# Antibody mutations against a FecR C-terminal domain

A glutamate stood on a helix, flanked by a leucine and a serine, at a site that also took in neighbouring β-strands and loops. The target was a bacterial FecR C-terminal domain-containing protein, and the binder was an antibody Fv. All structures and binding changes here came from computational prediction rather than experiment.

Target sequence: MEYISWKDGYMQLNKATLTDVLKKIGRYYNIEFNYDAALNLQDQTCSGKLFLSDNLNDVLESFSKMTFLEYITMNDGVIYIDRPGKL

Starting antibody: VH: EVQLVESGGGVVQPGGSLRLSCAASGFTISSYAMHWVRQAPGKGLEWVSVIRGGRGYTYYADSVKGRFSISRDDSKNSLYLQMNSLRTEDTALYYCAKGMPDFRYKPTTQINAMDVWGQGTTVTVSS VL: QSVLTQPPSASGTPGQRVTISCSGSSSRIARLLVNWYQQLPGTAPKLLIYSNNKRPSGVPDRFSGSKSGTSASLAISGLQSEDEADYYCAAEISNKRAVFGGGTKLTVL

Co-folded model of the target and the binder:
């Protein structure tokens, strides 16, 4: 069961789909994620604790390490996601 | 006034070590990505390392990975670069630089855009 | 091999418009945010342009940046003798690392 506890400052993930995780991060930080549909992120899952700190970069780094995806800023409010070595 | 002042440069032999310091004033160092950038005599700029704001994830150029260590002391508002196993090609002027703000509630900004630089500290590695 | 390639030199006369290119070896630069730095002789670098085309406070509007396809450009209009400097493009090659171009020495004739 996926949930966010603001008091605890983290999101507990249990086989959460990557698209759902990205949507929740995006809503929390008011950012948009862009990626090629061919990555099939909706078919991939992750588990663990994702701490939602005051620093967005800490969160993106934790997500990147958890999922082995890379990210780069495209413009204000947009993060592009791809496989390692593609950015 | 936002300032960065580097120190700790000097002359060392190959295989030696130095620790560079960068004292920051006018801003809270842990709220920004902080960089070391070097410039060998007569050469261009070479990015060396970054420590990110917040938890302080660190990253290094391949040329220094495993030999250099970047760190931050938030209580002293200071950035450090520990340089070990120095080589002659590490001879350079080393700049400390501040990235742009890294805010929770703003769209992601270009944190690797370095808007404040120090004047540098010289490291010479020679026998 | 550098990810970002710049011409080693450029020149112009006062009042002219000069452009300096920064190109990637692949489509990677199309996704990157490109920054530009000016380094006057004997001084630390100064940020001129960030996020492809944005100017920090205090940078004159005669400096402009643009990006098209696999190439970024810095344009300097109304060239002045004090613009004689080295110019570097830079990019973030994942939110982990920065990289600089090789630099362009601009001479004002």
């Amino acid at each position: 069961m996926e949930y966010i506890s603001w008091k605890d400052g983290y999101m507990q993930l249990n086989k959460a789909t990557l698209t759902d995780v990205l949507k929740k991060i995006g809503r929390y930080y008011n950012i948009e994620f862009n990626y090629d549909a061919a990555l099939n992120l909706q078919d991939q899952t992750c588990s663990g604790k994702l701490f939602l700190s005051d620093n967005l970069n800490d969160v993106l780094e934790s997500f990147s390490k958890m999922t082995f995806l890379e990210y780069i800023t495209m413009n204000d409010g947009v993060i592009y996601i791809d496989r390692p070595g593609k950015l | 006034e936002v300032q960065l002042v580097e120190s700790g440069g000097g002359v060392v032999q190959p295989g030696g070590s130095l620790r560079l310091s960068c004292a920051a004033s006018g801003f809270t160092i842990s709220s920004y990505a902080m960089h070391w950038v070097r410039q060998a005599p007569g050469k261009g700029l070479e990015w060396v390392s970054v420590i990110r704001g917040g938890r302080g994830y660190t990253y290094y150029a391949d040329s220094v990975k495993g030999r250099f260590s970047i760190s931050r002391d938030d209580s002293k508002n200071s950035l450090y670069l520990q340089m070990n196993s120095l080589r002659t090609e590490d001879t350079a002027l080393y700049y400390c630089a501040k990235g742009m703000p890294d805010f929770r509630y703003k769209p992601t900004t270009q944190i690797n855009a370095m808007d404040v630089w120090g004047q540098g500290t010289t490291v010479t590695v020679s026998s | 091999q550098s990810v970002l390639t710049q011409p080693p030199s450029a020149s112009g006369t006062p009042g002219q418009r000069v452009t300096i290119s920064c190109s990637g070896s692949s489509s990677r630069i199309a996704r990157l945010l490109v920054n530009w730095y000016q380094q006057l002789p004997g001084t630390a670098p100064k940020l001129l342009i960030y996020s492809n085309n944005k100017r920090p406070s205090g940078v004159p509007d005669r400096f402009s940046g643009s990006k098209s396809g696999t190439s970024a450009s810095l344009a300097i209009s109304g060239l002045q003798s004090e613009d004689e400097a080295d110019y570097y493009c830079a990019a973030e090659i994942s939110n982990k690392r920065a990289v600089f171009g090789g630099g362009t020495k601009l001479t004002v004739l």

Numbering runs sequentially along each chain. Antibody residues carry VH or VL, and unprefixed residues belong to the target. Each design was compared with the parent, the best sequence up to that point.

## 1. VH D102N

This mutation neutralised an aspartate in CDR-H3. The starting antibody had no reliable pose, so the old contacts were unknown. Predicted target engagement was reduced relative to the parent. The variant could not be placed with confidence either, leaving the drop unexplained.

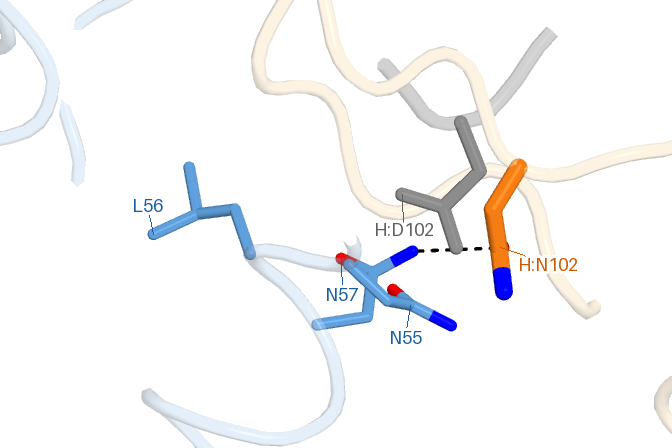
VH D102N near N55, L56 and N57, with the old side chain gray, the new one orange and target residues blue. The close-ups each come from a single predicted structure, whose polar contacts are dashed; the text goes by what most predictions agree on, which may be fewer bonds.

## 2. VL R28Y and VL E92S

These mutations removed a charge each from CDR-L1 and CDR-L3, neither of which had known contacts. Against the parent, the variant was predicted to bind more weakly. Its pose remained uncertain, and the two effects could not be separated.

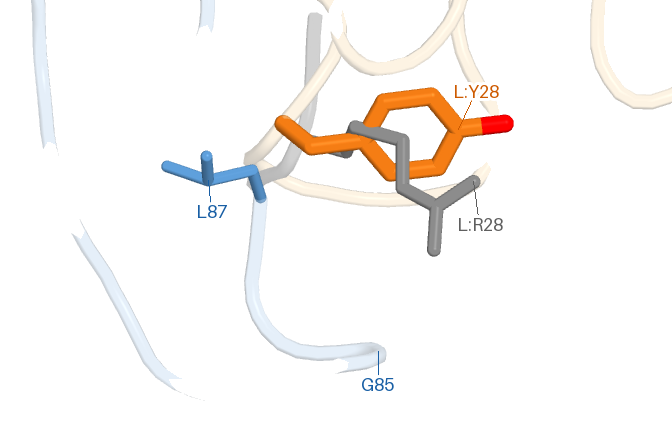
VL R28Y near G85 and L87.

## 3. VH F103S and VL E92A

A CDR-H3 phenylalanine and the CDR-L3 glutamate, both without known contacts, gave way to small residues. The binder bearing them was predicted to stick better and became the parent. A pose emerged in which VL A92 grazed I72, while VH S103 made no lasting contact. Shedding a negative charge near this acidic surface may have helped, but neither mutation was tested alone.

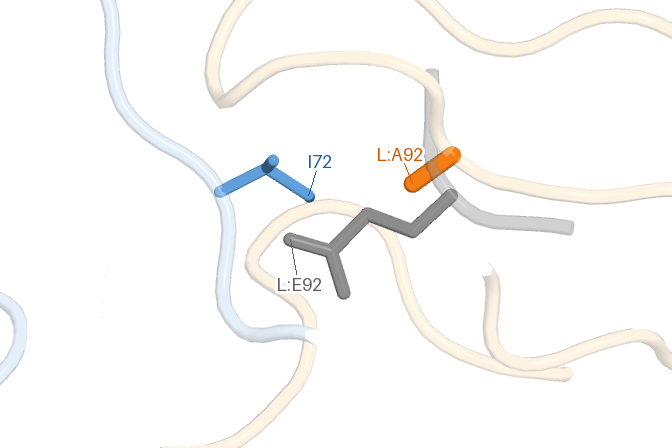
VL E92A beside I72.

## 4. VL R31K

Lysine replaced a CDR-L1 arginine that lay against M74 and Y80. After the mutation, predicted affinity was much lower, and the pose became unreliable. Since the charge was retained, arginine's longer reach and flat guanidinium group probably mattered on this sulfur-containing and aromatic patch.

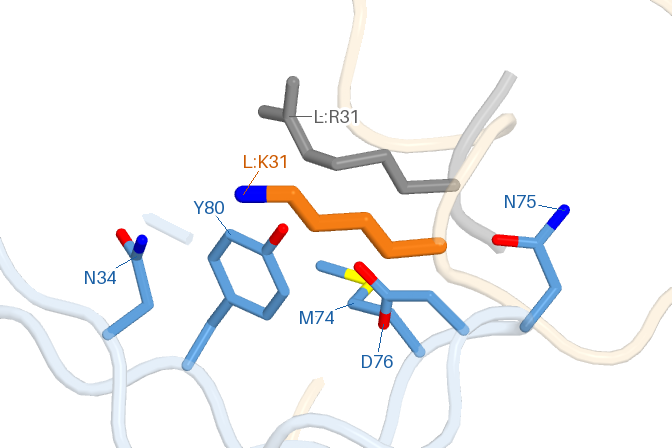
VL R31K laid onto the parent's pose, near M74, N75 and Y80.

## 5. VL N95Y

This CDR-L3 asparagine hydrogen-bonded to E61 and S64, rested against Y71 and bonded to its backbone, partly through its own backbone. With tyrosine, modelled engagement was greatly reduced, and no dependable pose remained. A bulky ring probably could not replace a compact amide linking the helix and strand.

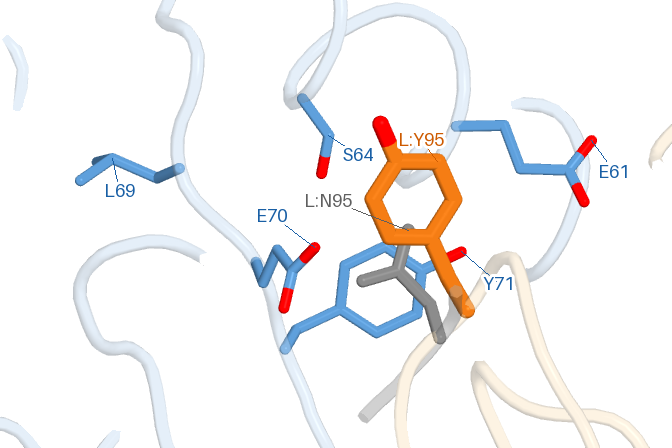
VL N95Y among E61, S64, E70 and Y71.

## 6. VH R52P

Proline replaced a CDR-H2 arginine that lay against E61 and formed a salt bridge with it. The variant was predicted to bind far more weakly than the parent and had no trustworthy pose. The likely cost was the lost charge pair, perhaps compounded by proline straining the backbone.

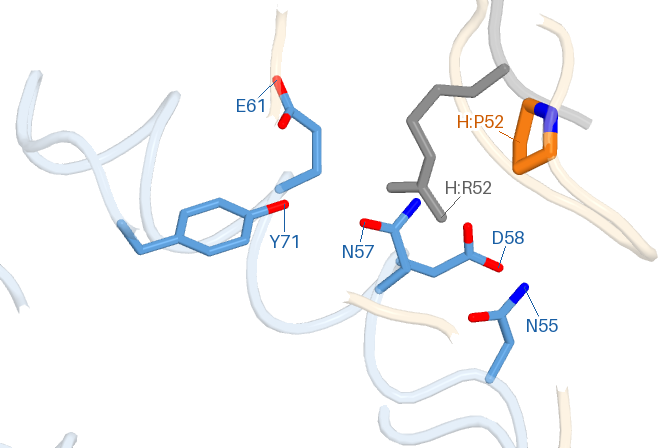
VH R52P near N57, D58 and E61.

## 7. VL R31V and VL K96N

VL R31 had rested on M74 and Y80, and VL K96 in CDR-L3 on E70. The binder with these shorter, neutral residues was expected to stick less well, and its placement was uncertain. Valine may have fallen short of the patch, while asparagine offered E70 no countercharge, but their shares were unknown.

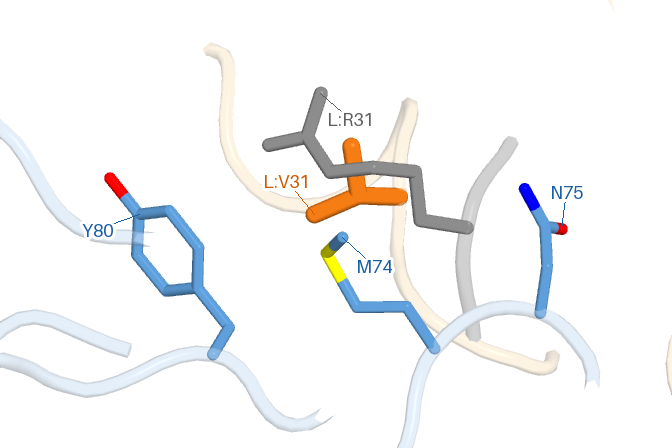
VL R31V near M74, N75 and Y80.

## 8. VL A92V

This mutation added two methyl groups to the alanine that brushed I72. Predicted affinity was much lower afterwards, with no reliable pose. Although a hydrophobic neighbour might seem to suit valine, its branched side chain may have crowded the interface or distorted CDR-L3.

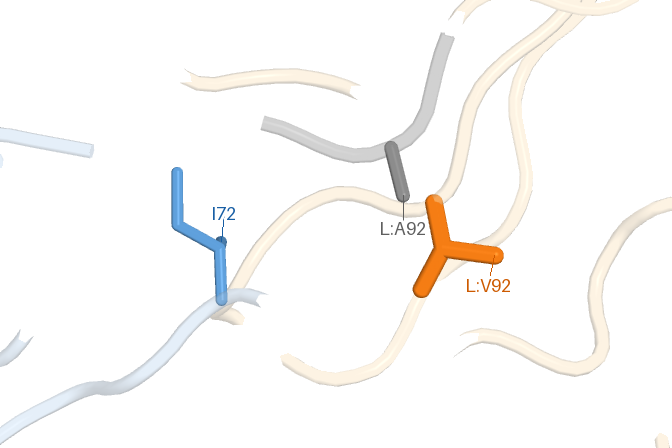
VL A92V beside I72.

## 9. VH R104H and VL N95D

VH R104 in CDR-H3 had no persistent contact, whereas VL N95 bonded to E61, S64 and Y71. The pair sharply reduced predicted engagement and left the pose unresolved. Aspartate kept asparagine's shape but lacked its side-chain hydrogen-bond donor and put a negative charge beside E61. That was a plausible cause, though the histidine may also have contributed.

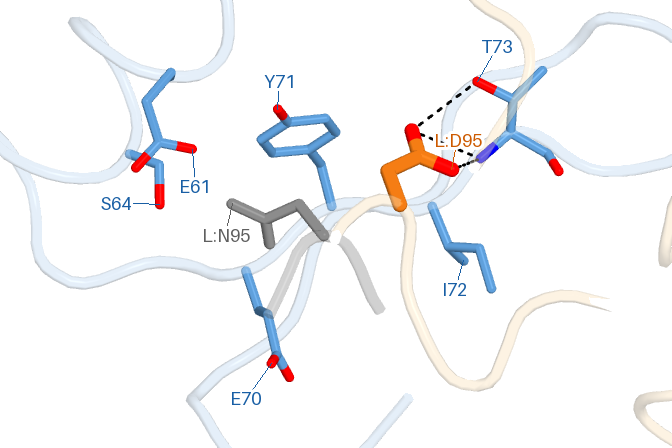
VL N95D among E61, S64, E70 and Y71.

## 10. VH T108P

Proline replaced a CDR-H3 threonine that made no consistent contact. This variant was predicted to bind more tightly and became the parent. VH P108 lightly touched N57 and T73, and VH R55 gained a backbone hydrogen bond to D58. With so little direct contact, proline may have acted by stiffening the loop in a suitable shape.

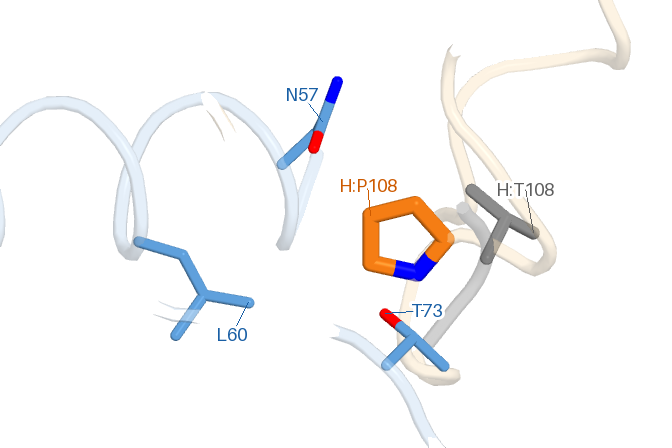
VH T108P near N57, L60 and T73.

## 11. VH R52Y and VL L33P

VH R52 now bonded to N57 as well as pairing with E61, and VL L33 in CDR-L1 lay across T73, M74 and N75. The doubly mutated binder was predicted to stick far worse. The tyrosine merely rested on N57, and the proline retained only M74. VL R31 gained a backbone hydrogen bond to N75 and VL L32 reached M74, but these apparently did not offset the lost salt bridge and strand coverage.

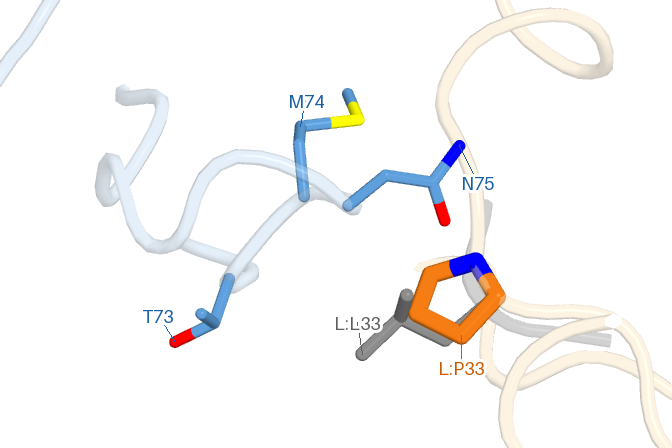
VL L33P against T73, M74 and N75.

## 12. VL K96Y

Tyrosine replaced the lysine lying against E70. Computed affinity fell steeply. The ring only skimmed N57 and Y71, while VL R97 paired with E70 and VH R104 and VH Y105 reached N55 and D54, respectively. Hydrogen bonds from VH R52 to N57 and VL N95 to E61 disappeared, suggesting that the antibody had shifted into a poorer fit.

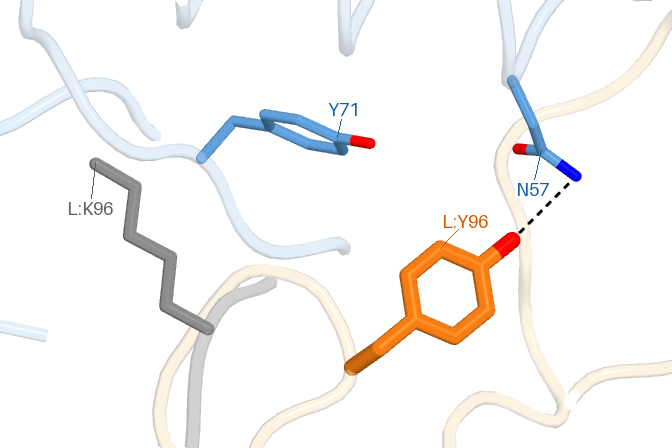
VL K96Y near N57 and Y71, with the parent laid onto the new pose.

## 13. VH D102A and VH P108V

VH D102 lay against N57 and hydrogen-bonded to it, while VH P108 grazed N57 and T73. Together, the mutations reduced predicted engagement. Valine settled against N57 and alanine just reached it, but the VH R52 bond to N57 and the VH R55 bond to D58 were lost. The latter had arrived with the proline, consistent with a role in loop shape, although the alanine's effect was not isolated.

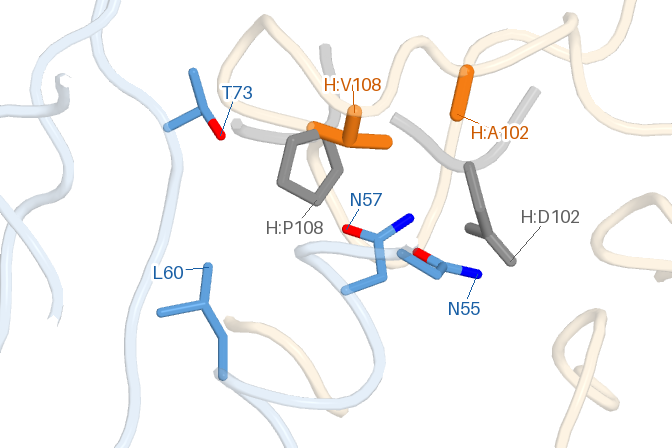
VH D102A and VH P108V near N55, N57, L60 and T73.

## 14. VH R52Q and VL R28Y

VH R52 engaged N57 and E61, and VL R28 rested on the terminal L87. The variant was predicted to bind much more weakly and could not be placed reliably. Glutamine could donate hydrogen bonds but could not form the salt bridge, a limitation shared with proline and tyrosine. The VL mutation may have added to the loss.

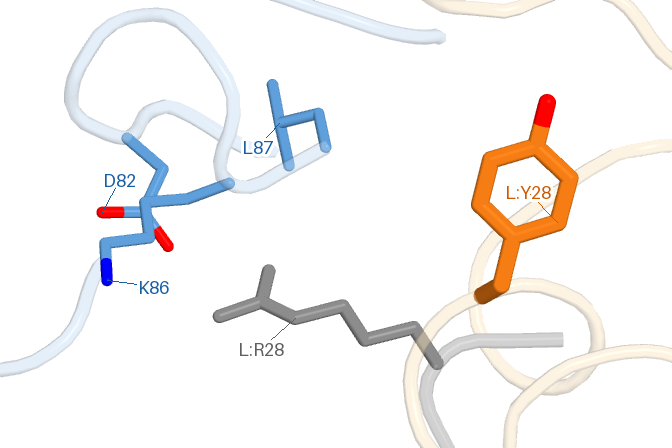
VL R28Y near D82, K86 and L87.

## 15. VH Y57F

This mutation removed the hydroxyl from a CDR-H2 tyrosine that lay against E61 and hydrogen-bonded to S62. The resulting binder was expected to stick far worse, and its pose was uncertain. Because the ring remained, the bond to S62 was probably an important anchor.

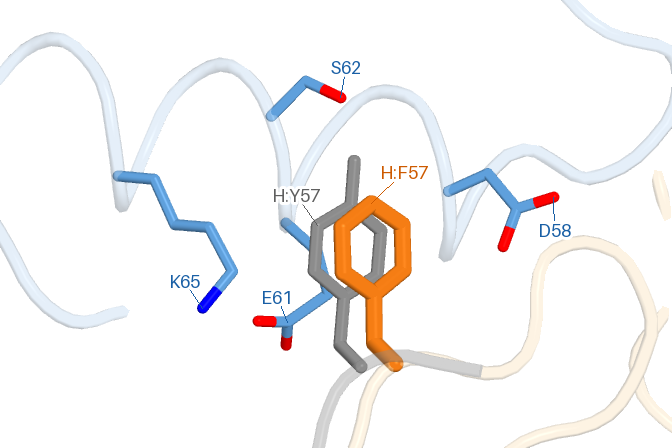
VH Y57F near D58, E61, S62 and K65.

## 16. VH Y59L and VL S94N

VH Y59 in CDR-H2 lay against E61 and hydrogen-bonded to it, and VL S94 in CDR-L3 did likewise with E70. After both mutations, predicted affinity was far lower, with no dependable pose. Each removed a hydroxyl that suited a glutamate partner, so either could have been responsible.

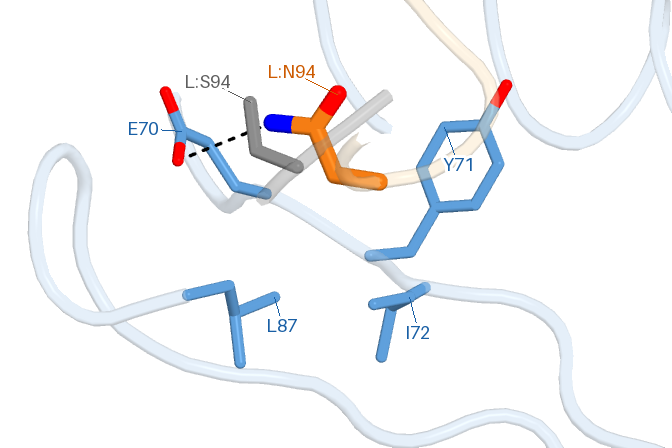
VL S94N near E70, Y71, I72 and L87.

## 17. VH D102N

The mutation from design 1 recurred, now in a parent whose aspartate touched and hydrogen-bonded to N57. Predicted engagement improved, and this design became the parent. The asparagine only brushed N57, but VH P108 settled on L60, and VL A30 and VL R31 gained backbone hydrogen bonds to N75. Removing a charge near D54 and D58 may have eased the fit. The opposite result in the starting antibody suggested that any benefit depended on the intervening mutations.

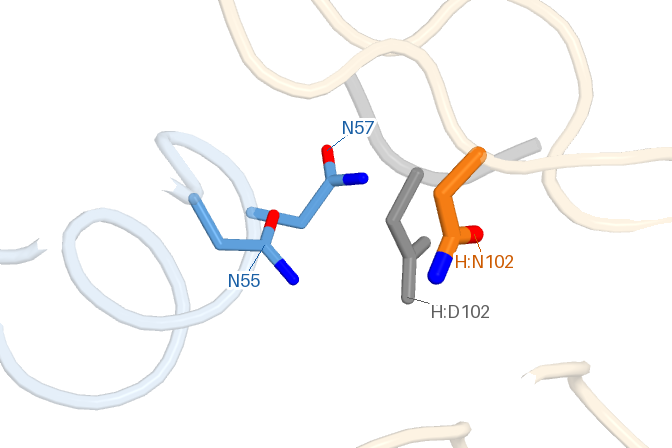
VH D102N near N55 and N57.

## 18. VH M100I and VH K106D

In CDR-H3, VH M100 had no stable contact and VH K106 grazed L56. The variant was predicted to bind far more weakly than the parent. Neither new residue held a contact. VH P108 reached L56 and VH Q110 met Y71 and I72, but VH R104 lost its backbone bond with L56, and VH P107 left I31 and I79. The loop had apparently rearranged, perhaps through the charge reversal or the branched isoleucine.

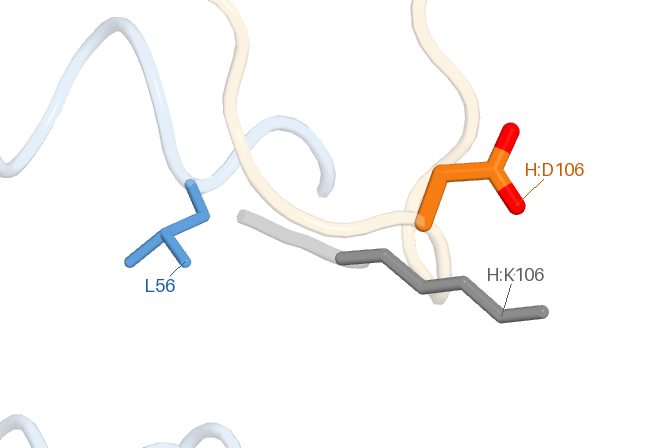
VH K106D near L56.

## What the predictions favored

Design 17 was the best overall, carrying VH D102N, VH F103S, VH T108P and VL E92A. Its predicted binding was far better than the start's, with moderate confidence in the interface.

Final antibody: VH: EVQLVESGGGVVQPGGSLRLSCAASGFTISSYAMHWVRQAPGKGLEWVSVIRGGRGYTYYADSVKGRFSISRDDSKNSLYLQMNSLRTEDTALYYCAKGMPNSRYKPPTQINAMDVWGQGTTVTVSS VL: QSVLTQPPSASGTPGQRVTISCSGSSSRIARLLVNWYQQLPGTAPKLLIYSNNKRPSGVPDRFSGSKSGTSASLAISGLQSEDEADYYCAAAISNKRAVFGGGTKLTVL

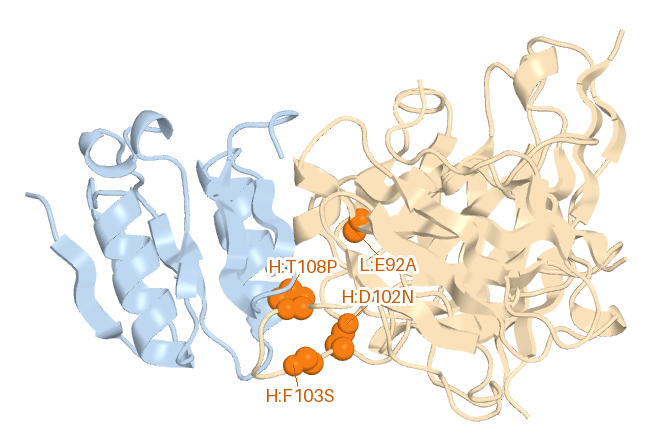
The final complex, with the target pale blue, the antibody pale orange and side chains differing from the start as orange spheres.

The predictions favored a positive charge and hydroxyl-bearing rings around the helical E61 and S62, supplied by VH R52, VH Y57 and VH Y59. Between helix and strand, they favored the compact, neutral amide of VL N95, which bonded to S64 and the Y71 backbone. Beside it, VL S94 and VL K96 gave E70 a hydroxyl and a long basic partner, while VL R31 covered M74 and bonded to the N75 backbone.

In CDR-H3, VH P107 covered I31, T73 and I79, VH P108 met L60, and VH R104 paired with D54. The finished loop favored asparagine at VH 102. Support for VH Y59, VH R104 and VL S94 came only from contacts and paired mutations, and VH P107 was never varied.

The predictions argued against added bulk at VL 92, VL 95 or VL 96, shortening VL R31, removing the partners of E61 and S62, and probably introducing acidic residues beside this carboxylate-rich surface.